The target was a Sel-1 domain-like beta-lactamase from Legionella, possibly a single domain of the protein.

Target sequence: MDKDTTILVKALILGTSLTLPTLSLALPYDICSDLSSCQPLANQGNSEAQYNLGIMYGQGLSGVSRDPTEAAKWYERAANQGNVPAMVAVGDLYYDGTGVPKDYARAVKWYQKAAEQGSAKAQEYLGYAYEKGEGIEQDYAKAAIWYTKAANQGNTASMISLGNFYYNGNGVARDYSQALKWYQQAADLGSPMGQDLVGYAYDHGEGVAQDYKQAMNWYLKAARGGNTFALYNIGHLYKDGLGVPRDNIQAYAWFSAASAAVPNNKDYQNAKNDAYTSIPSDKHQQAEQAAQELISKYVSR

Starting minibinder: MRHDPDNDPEYRDAILSRLQSKLASAIDAYKDDPSSETLADLVATTQRAVAEVPNFTSPRHRRTMLGAFADLVDAA

A model of the two together, with the target as the first chain:
Amino acid sequence: MDKDTTILVKALILGTSLTLPTLSLALPYDICSDLSSCQPLANQGNSEAQYNLGIMYGQGLSGVSRDPTEAAKWYERAANQGNVPAMVAVGDLYYDGTGVPKDYARAVKWYQKAAEQGSAKAQEYLGYAYEKGEGIEQDYAKAAIWYTKAANQGNTASMISLGNFYYNGNGVARDYSQALKWYQQAADLGSPMGQDLVGYAYDHGEGVAQDYKQAMNWYLKAARGGNTFALYNIGHLYKDGLGVPRDNIQAYAWFSAASAAVPNNKDYQNAKNDAYTSIPSDKHQQAEQAAQELISKYVSR
Amino acid sequence: MRHDPDNDPEYRDAILSRLQSKLASAIDAYKDDPSSETLADLVATTQRAVAEVPNFTSPRHRRTMLGAFADLVDAA
Repeated sequence: MDKDTTILVKALILGTSLTLPTLSLALPYDICSDLSSCQPLANQGNSEAQYNLGIMYGQGLSGVSRDPTEAAKWYERAANQGNVPAMVAVGDLYYDGTGVPKDYARAVKWYQKAAEQGSAKAQEYLGYAYEKGEGIEQDYAKAAIWYTKAANQGNTASMISLGNFYYNGNGVARDYSQALKWYQQAADLGSPMGQDLVGYAYDHGEGVAQDYKQAMNWYLKAARGGNTFALYNIGHLYKDGLGVPRDNIQAYAWFSAASAAVPNNKDYQNAKNDAYTSIPSDKHQQAEQAAQELISKYVSR
Repeated sequence: MRHDPDNDPEYRDAILSRLQSKLASAIDAYKDDPSSETLADLVATTQRAVAEVPNFTSPRHRRTMLGAFADLVDAA
């Protein structure tokens, strides 16, 4: 694949900008743009240049071969000087064991420092560490505190996790209305998982009065955003005639899309097969056509 | 039924495999016929793959997915 197309697609994956007049991935700080301009500043102690070098070695950018061990050294120097993005990067390296031996306790210490300085990403990761007991003693109440801080900064993953805490009663009293409030905020920000969970709340009357038409509307939004659980949930609404007339052809089509999206899921396969046995043989071709249209629209697109 | 994707390794593997396969196919189509149409399809396929990453609440799983997409592009 040509160099310009490779750079374009990597920018989409990494969420980074492109530079002009030469097409390349932009470094996080504009103080330097390549090894020759960044190295002297980093050697002189400039933490932004040190973070840029960490990115270059970590991702193999600007003609530099990928070297996670070298990336870790530069990230740690920047983090020790209070560079907050570098604190998160060092946390990630210790959490994953990339360029350094895996060490959850060290990862958490760096996430704590970044979280205290207002990093929403670090607040989410610290909440996750407390939730799972990774590198710190498990504590759902503390996880909820940190997730709330990240969620109040617009972090949709933390909104979902906090909603799940209210849904299950982890570290907080169980409260479906509070769970739905957080799921709704994530959904309004375009989170497909949030949209599916709002749909589920309407489907089951959890924290809100049951409303299958609202459930269908939210599930369709989630499906458009790539959430595959929504495909199965829509199929269920058609199978049982909930908010729509009962329709085994549509149920089969939506369950087929769910099964195509997750081929090893036996529940999706069973739901698809059960719907199919309810369809008269003279309508099997119509059912297969409906399935292929949904697979094309929601799975293969 | 409420499903937790972060606690289902078979689900994670199936989704990642499907997204990698779709991205690989779009890369191959562009390499075989470099045109505005195949480029637009590659861009859209990449954007849709990235858009599914937030369906996971685990930070490590999200990083793993993005890393796998980047590796496909670098190998191409």

All structures and binding effects described here were computed, and none was measured.

The first step made two substitutions in the binder, K22N and L39F. Lys22 in helix 1 had hydrogen-bonded to the backbone of target Val299, while Leu39 in helix 2 only grazed target Thr5 and Leu8. The variant ranked higher and became the working design. Asn22 kept the hydrogen bond, and Phe39 settled against Thr5 and Leu8. The larger ring may have filled space that leucine left open, though either substitution could have supplied the gain.

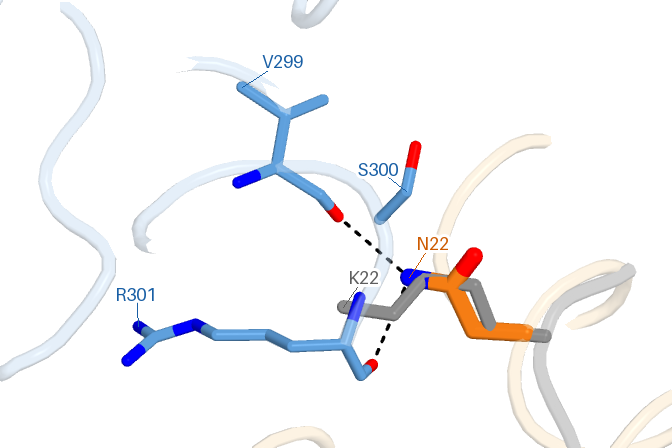
K22N beside target Val299, Ser300 and Arg301, with the old side chain in gray, the new one in orange and target residues in blue. Each close-up shows one of several predicted models, with close polar atoms joined by dashes; some don't hold up in repeat predictions, and the text doesn't count them.

Next came N7Q and R62H. The binder's Asn7, in the N-terminal loop, had brushed target Lys132, and Arg62 in helix 3 had formed a salt bridge with target Glu124. This pair ranked worse and was dropped. Gln7 remained just as marginal, and His62 made no lasting contact. The likely cost was the salt bridge, since histidine is shorter than arginine and mostly uncharged.

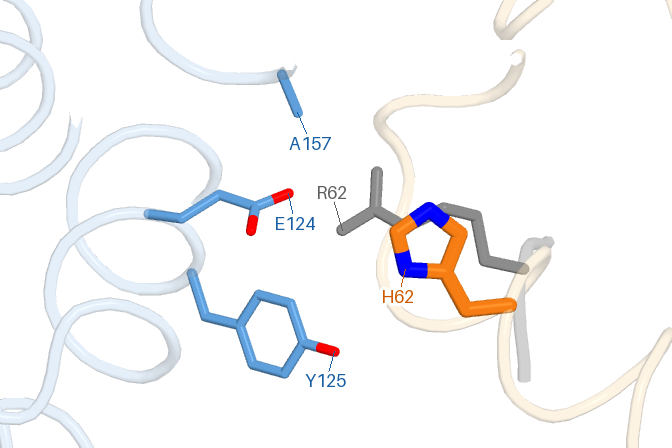
R62H with target Glu124, Tyr125 and Ala157.

R18N and E52F were then tried together. Arg18 in helix 1 had hydrogen-bonded to the backbone of target Ala261 and lain against Ala261 and Val299; Glu52 in helix 2 had rested on target Gly226. The result was a poorer predicted binder. Phe52 found target Thr228, but Asn18 lost touch with the target, probably because it lacked arginine's reach.

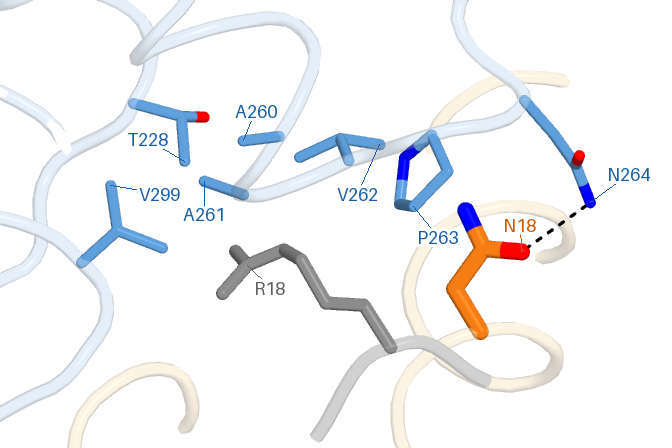
R18N with target Thr228, Ala260 through Asn264, and Val299.

The following step combined R18W, R48W and P59M. Arg18 still held its Ala261 and Val299 contacts, Arg48 in helix 2 lay against the like-charged target Arg301, and Pro59 in helix 3 sat on target Tyr125 and Tyr128. The combination was predicted to be severely damaging. Trp48 stayed on Arg301 and Met59 additionally reached target Tyr95 and Tyr111, but Trp18 kept only Val299. The hydrogen bonds from binder Tyr11 and Asn22 also disappeared, suggesting that the added bulk had disturbed the seating of helix 1.

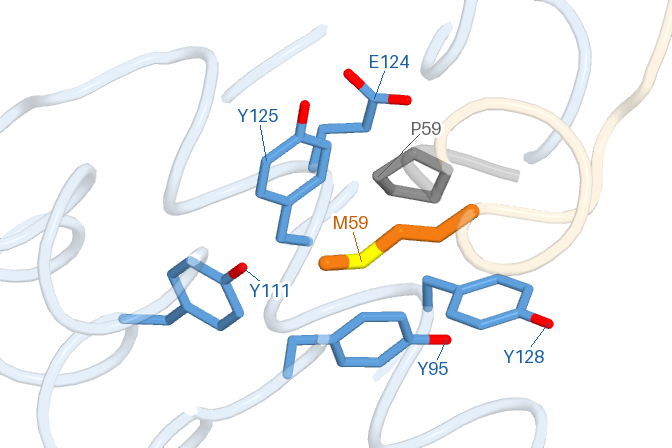
P59M among target Tyr95, Tyr111, Glu124, Tyr125 and Tyr128.

M1E and H3Y changed the binder's N-terminal loop, where Met1 had made glancing contact with target Tyr200 and His3 had leaned on target Phe229. These substitutions were expected to enhance affinity, and both entered the working design. Glu1 lay against target Asn168, and Tyr3 remained on Phe229. Between them, Arg2 exchanged its hydrogen bond to target Asn164 for one from its backbone to Asn168. A better aromatic pairing or the repositioned loop might explain the gain.

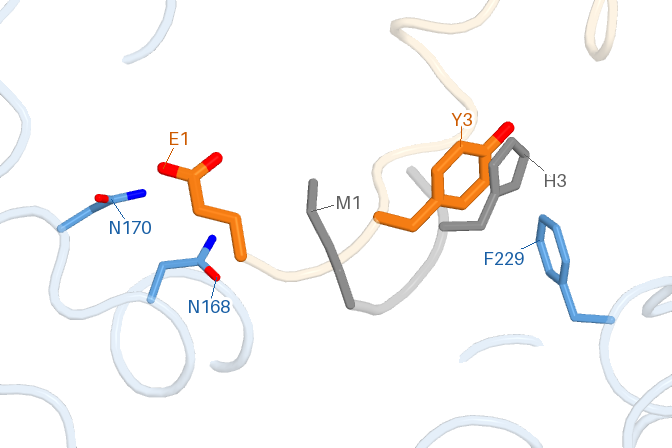
H3Y and M1E with target Asn168, Asn170 and Phe229.

The next step brought N22M, P59R and R60F. Asn22 had bonded to the backbone of target Val299, and Pro59 had rested on target Tyr125 and Tyr128. Arg60 in helix 3 had touched target Tyr95, paired with Asp96 and hydrogen-bonded to Tyr104, though near the like-charged Lys102. The variant ranked far lower. Arg59 gained a salt bridge to target Asp92 and a hydrogen bond to Tyr111, but Phe60 retained only Tyr95 and Met22 hardly reached Val299. The lost polar contacts may have outweighed the new ones, and removing proline may have loosened the start of the helix.

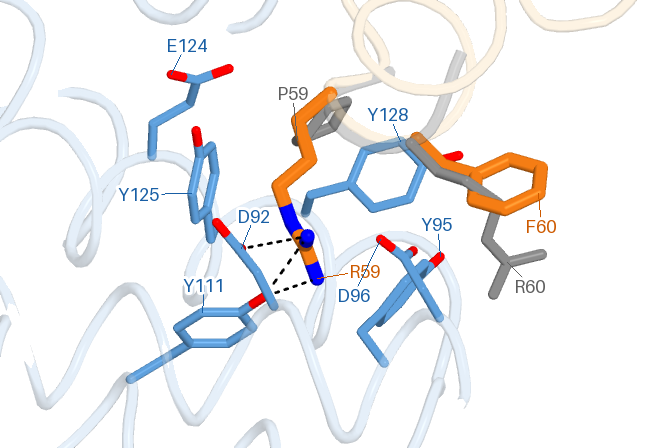
P59R and R60F with target Asp92, Tyr95, Asp96, Tyr111, Glu124, Tyr125 and Tyr128.

F56Y and A70E replaced two peripheral binder residues: Phe56, in the loop before helix 3, had skimmed target Met193, and Ala70, within that helix, had skimmed target Ile13. The pair was expected to reduce affinity. Glu70 reached target Leu14 and formed a salt bridge with target Arg66, whereas Tyr56 had no stable contact. Binder Asn55 lost its hydrogen bond to target Asn227, so a disturbance around position 56 was one possible cause.

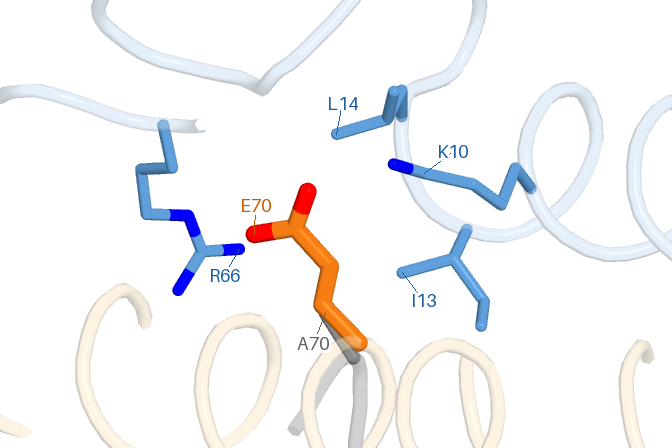
A70E with target Lys10, Ile13, Leu14 and Arg66.

Then came N55Q and T64Y. Asn55 in helix 2 had hydrogen-bonded to target Asn227 and the backbones of Met193 and Gly226, while Thr64 in helix 3 had no regular partner. The substitutions were predicted to be tolerated, with no real gain, and were not kept. Gln55 only brushed target Met193 and Phe229, and Tyr64 stayed unengaged. The contacts did not explain why losing those hydrogen bonds cost so little.

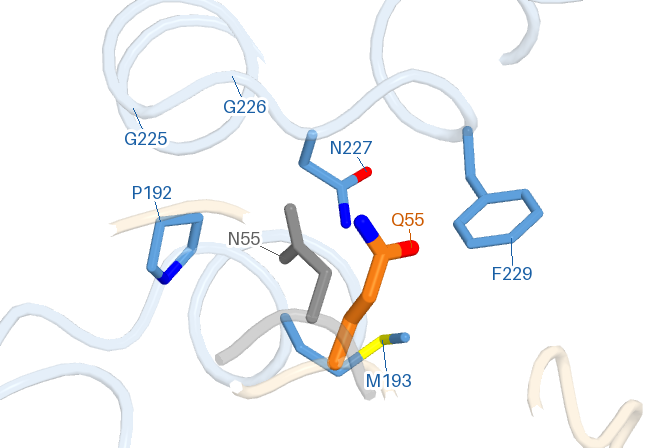
N55Q with target Pro192, Met193, Gly225, Gly226, Asn227 and Phe229.

N55Q returned alongside N7D and P54Q. Asn55 had its same hydrogen bonds, Asn7 was at the edge of target Lys132, and Pro54 in helix 2 just touched target Met193. This variant ranked better, and all three substitutions joined the working design. Asp7 formed a salt bridge with Lys132, and Gln54 made no consistent contact. This time Gln55 lay against target Pro192, Met193 and Asn227, hydrogen-bonding to Asn227 and the Gly226 backbone. The new charge pair plausibly helped, and removing the proline may have let Gln55 settle, but neither effect was isolated.

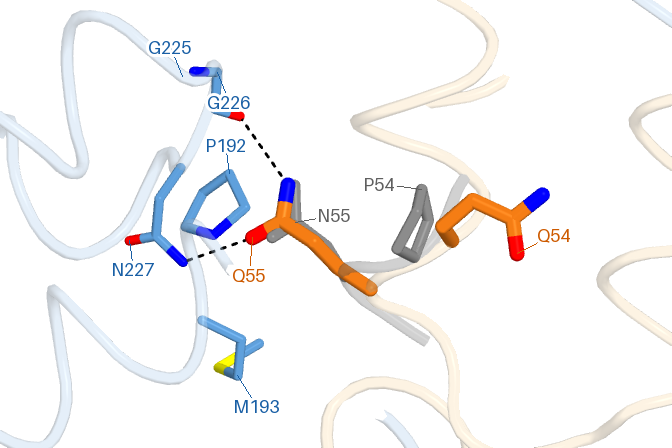
N55Q and P54Q with target Pro192, Met193, Gly225, Gly226 and Asn227.

Y11M, P59V and R60I followed. Tyr11 in helix 1 had hydrogen-bonded to target Thr228 while touching Phe229 and Val262. Pro59 had sat on target Tyr125 and Tyr128, and Arg60 on Tyr95 and Asp96. The design ranked lower. Met11 preserved the packing without the hydrogen bond, Val59 touched target Glu124 and Tyr125, and Ile60 lay among the tyrosines but left Asp96. Nonpolar contact alone seemed an incomplete replacement for the hydroxyl and the positive charge.

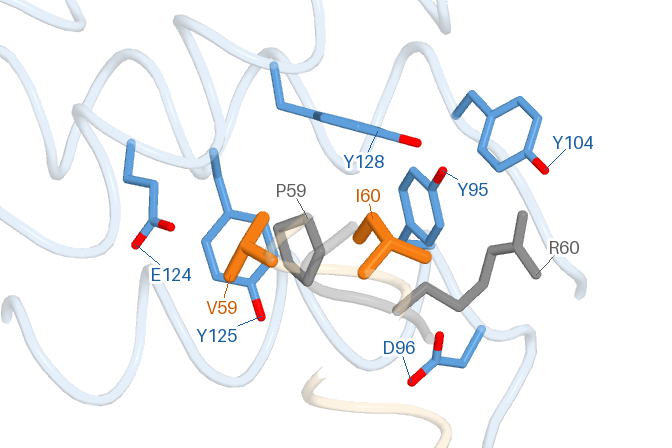
R60I and P59V with target Tyr95, Asp96, Tyr104, Glu124, Tyr125 and Tyr128.

The next pair was Y3W and R48Q, at binder residues that had rested on target Phe229 and Arg301, respectively. The variant was a much poorer predicted binder. Trp3 still touched Phe229, but neighboring Arg2 lost its contacts with target Asn164 and Asn168. Gln48 left Arg301 and only grazed target Gly226 and Tyr298. Relieving the like-charge pairing apparently could not offset the lost packing or a shifted N-terminal loop.

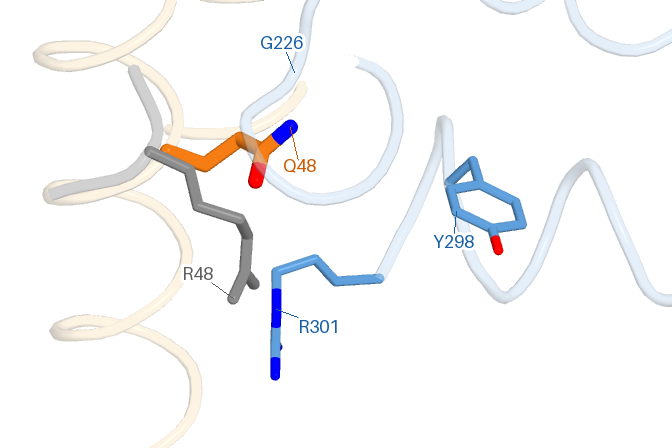
R48Q with target Gly226, Tyr298 and Arg301.

Another step combined E1H, Y30L and F39Y. Glu1 had touched target Asn168, and Phe39 had covered target Thr5 and Leu8. Tyr30 in helix 1 had lain against target Met1 and Thr5, hydrogen-bonding to Asp2 and Thr5. This set ranked far worse. No reliable pose emerged, so the new contacts could not be read. Leucine could not have made the tyrosine's side-chain hydrogen bonds, which made Y30L a reasonable but unproven suspect.

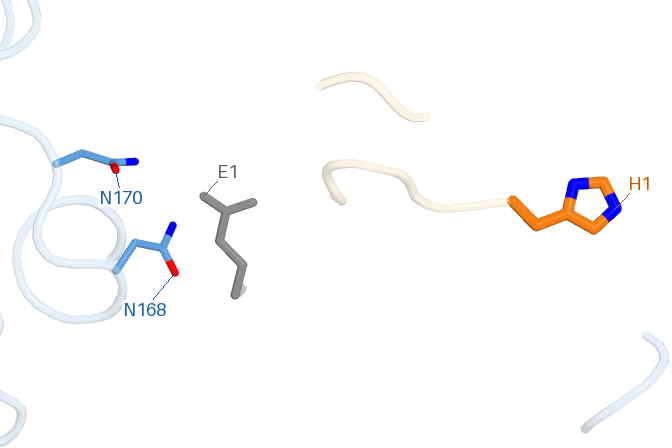
E1H near target Asn168 and Asn170, with the variant laid onto the earlier design's pose.

E1D and R63E came next. Glu1 had been against target Asn168, and Arg63 in helix 3 had formed salt bridges with target Asp92 and Asp96. The ranking was essentially unchanged, and the working design stayed as it was. Asp1 held on to Asn168, while Glu63 lost the salt bridges and merely brushed target Tyr125. Those bridges may have been worth little, as exposed ones often are, or gains elsewhere, such as a Gln55 hydrogen bond to the target's Met193 backbone, may have compensated.

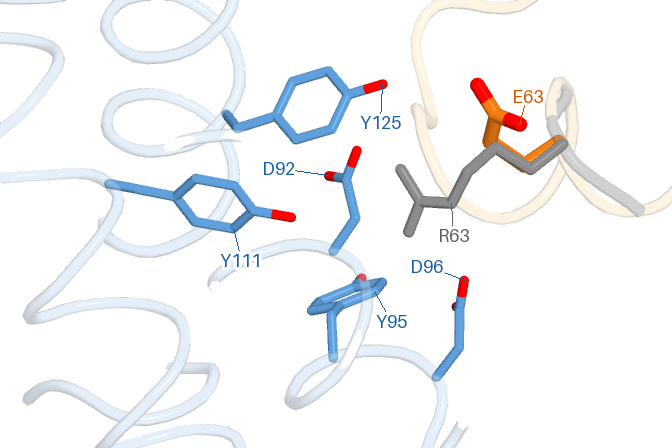
R63E with target Asp92, Tyr95, Asp96, Tyr111 and Tyr125.

Y11W, K31M and R48H were tested as a group. Tyr11 had bonded to target Thr228 beside Phe229 and Val262, Lys31 in helix 1 had touched target Met1, and Arg48 had lain on target Arg301. Together they were predicted to be damaging. Each new side chain kept its predecessor's packing partners, but Trp11 made no hydrogen bond to Thr228, and binder Asn22 slipped off Arg301. As with methionine at position 11, the missing hydroxyl was a plausible cause.

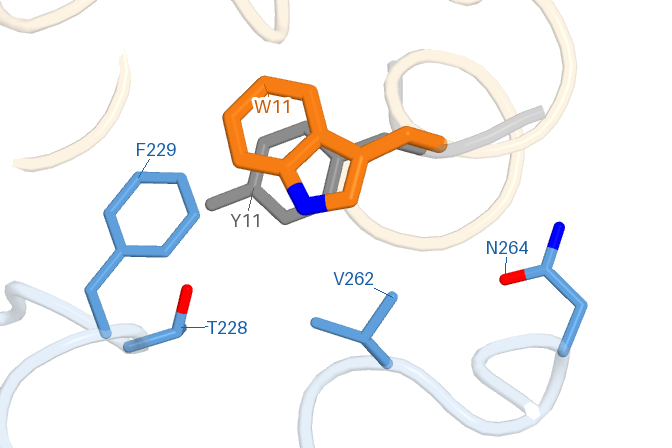
Y11W with target Thr228, Phe229, Val262 and Asn264.

S25A, F39L and A70E made up the next step. Ser25 in helix 1 had no steady partner, Phe39 lay on target Thr5 and Leu8, and Ala70 was barely in reach of target Ile13. The variant ranked about level with the working design and was not adopted. Ala25 remained unengaged, Leu39 loosened from Thr5 and Leu8, and Glu70 touched target Leu14 without a salt bridge. Either the ring at position 39 mattered little or the other substitutions masked its loss.

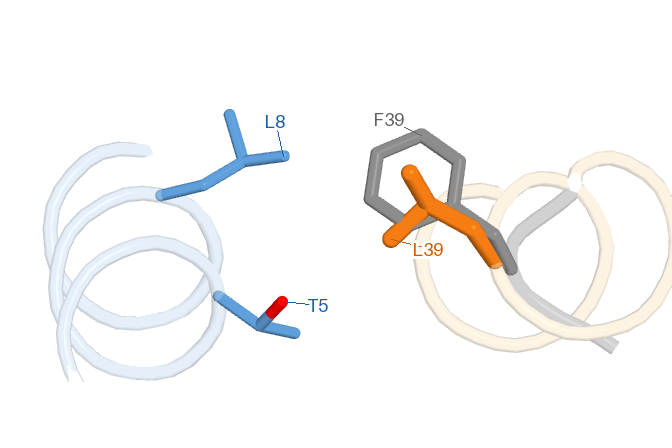
F39L with target Thr5 and Leu8.

The best design overall carried M1E, H3Y, N7D, K22N, L39F, P54Q and N55Q. It ranked far higher than the starting design, and its interface was predicted with confidence.

Final sequence: ERYDPDDDPEYRDAILSRLQSNLASAIDAYKDDPSSETFADLVATTQRAVAEVQQFTSPRHRRTMLGAFADLVDAA

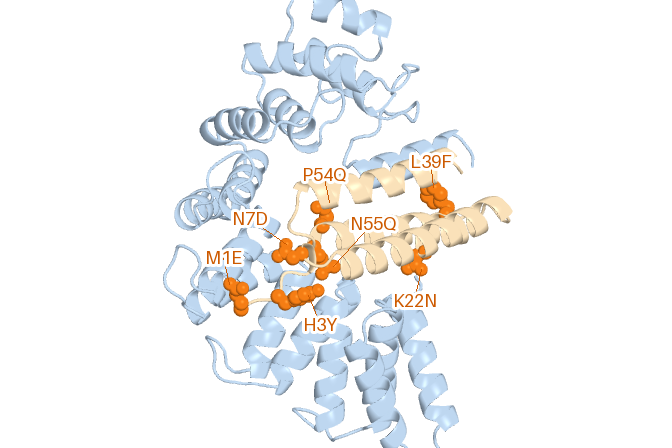
The whole final complex, with the target in pale blue, the binder in pale orange and side chains that differ from the start as orange spheres.

Since substitutions always came in groups, the preferences at individual positions remained inferences. At the target's N-terminal helix, the predictions favored a nonpolar face, with binder Leu42, Val43, Thr46, Val50, Leu66, Phe69 and Val73 covering target Val9, Leu12 and Ile13, although these were never varied. Beside them, the preferred design had Tyr30 hydrogen-bonding to target Asp2 and Thr5, and phenylalanine at position 39, where leucine also appeared acceptable.

Elsewhere the predictions favored polar groups with the right reach: binder Tyr11 for target Thr228, Arg18 for the Ala261 backbone, Asn22 for the Val299 backbone and, with Gln54 beside it, Gln55 for Gly226 and Asn227. The binder's N-terminal loop did best with an acidic residue at position 1, Tyr3 on target Phe229 and Asp7 facing Lys132. In helix 3, the models preferred Pro59 on target Tyr125 and Tyr128, Arg60 by Asp96 and Arg62 paired with Glu124, while Arg63 appeared replaceable.

The predictions argued against trading those hydrogen-bonding or charged side chains for hydrophobic bulk, and against shortening the arginines at binder positions 18 and 62. They also favored keeping Arg48 despite its proximity to target Arg301, because every variant that replaced it ranked lower.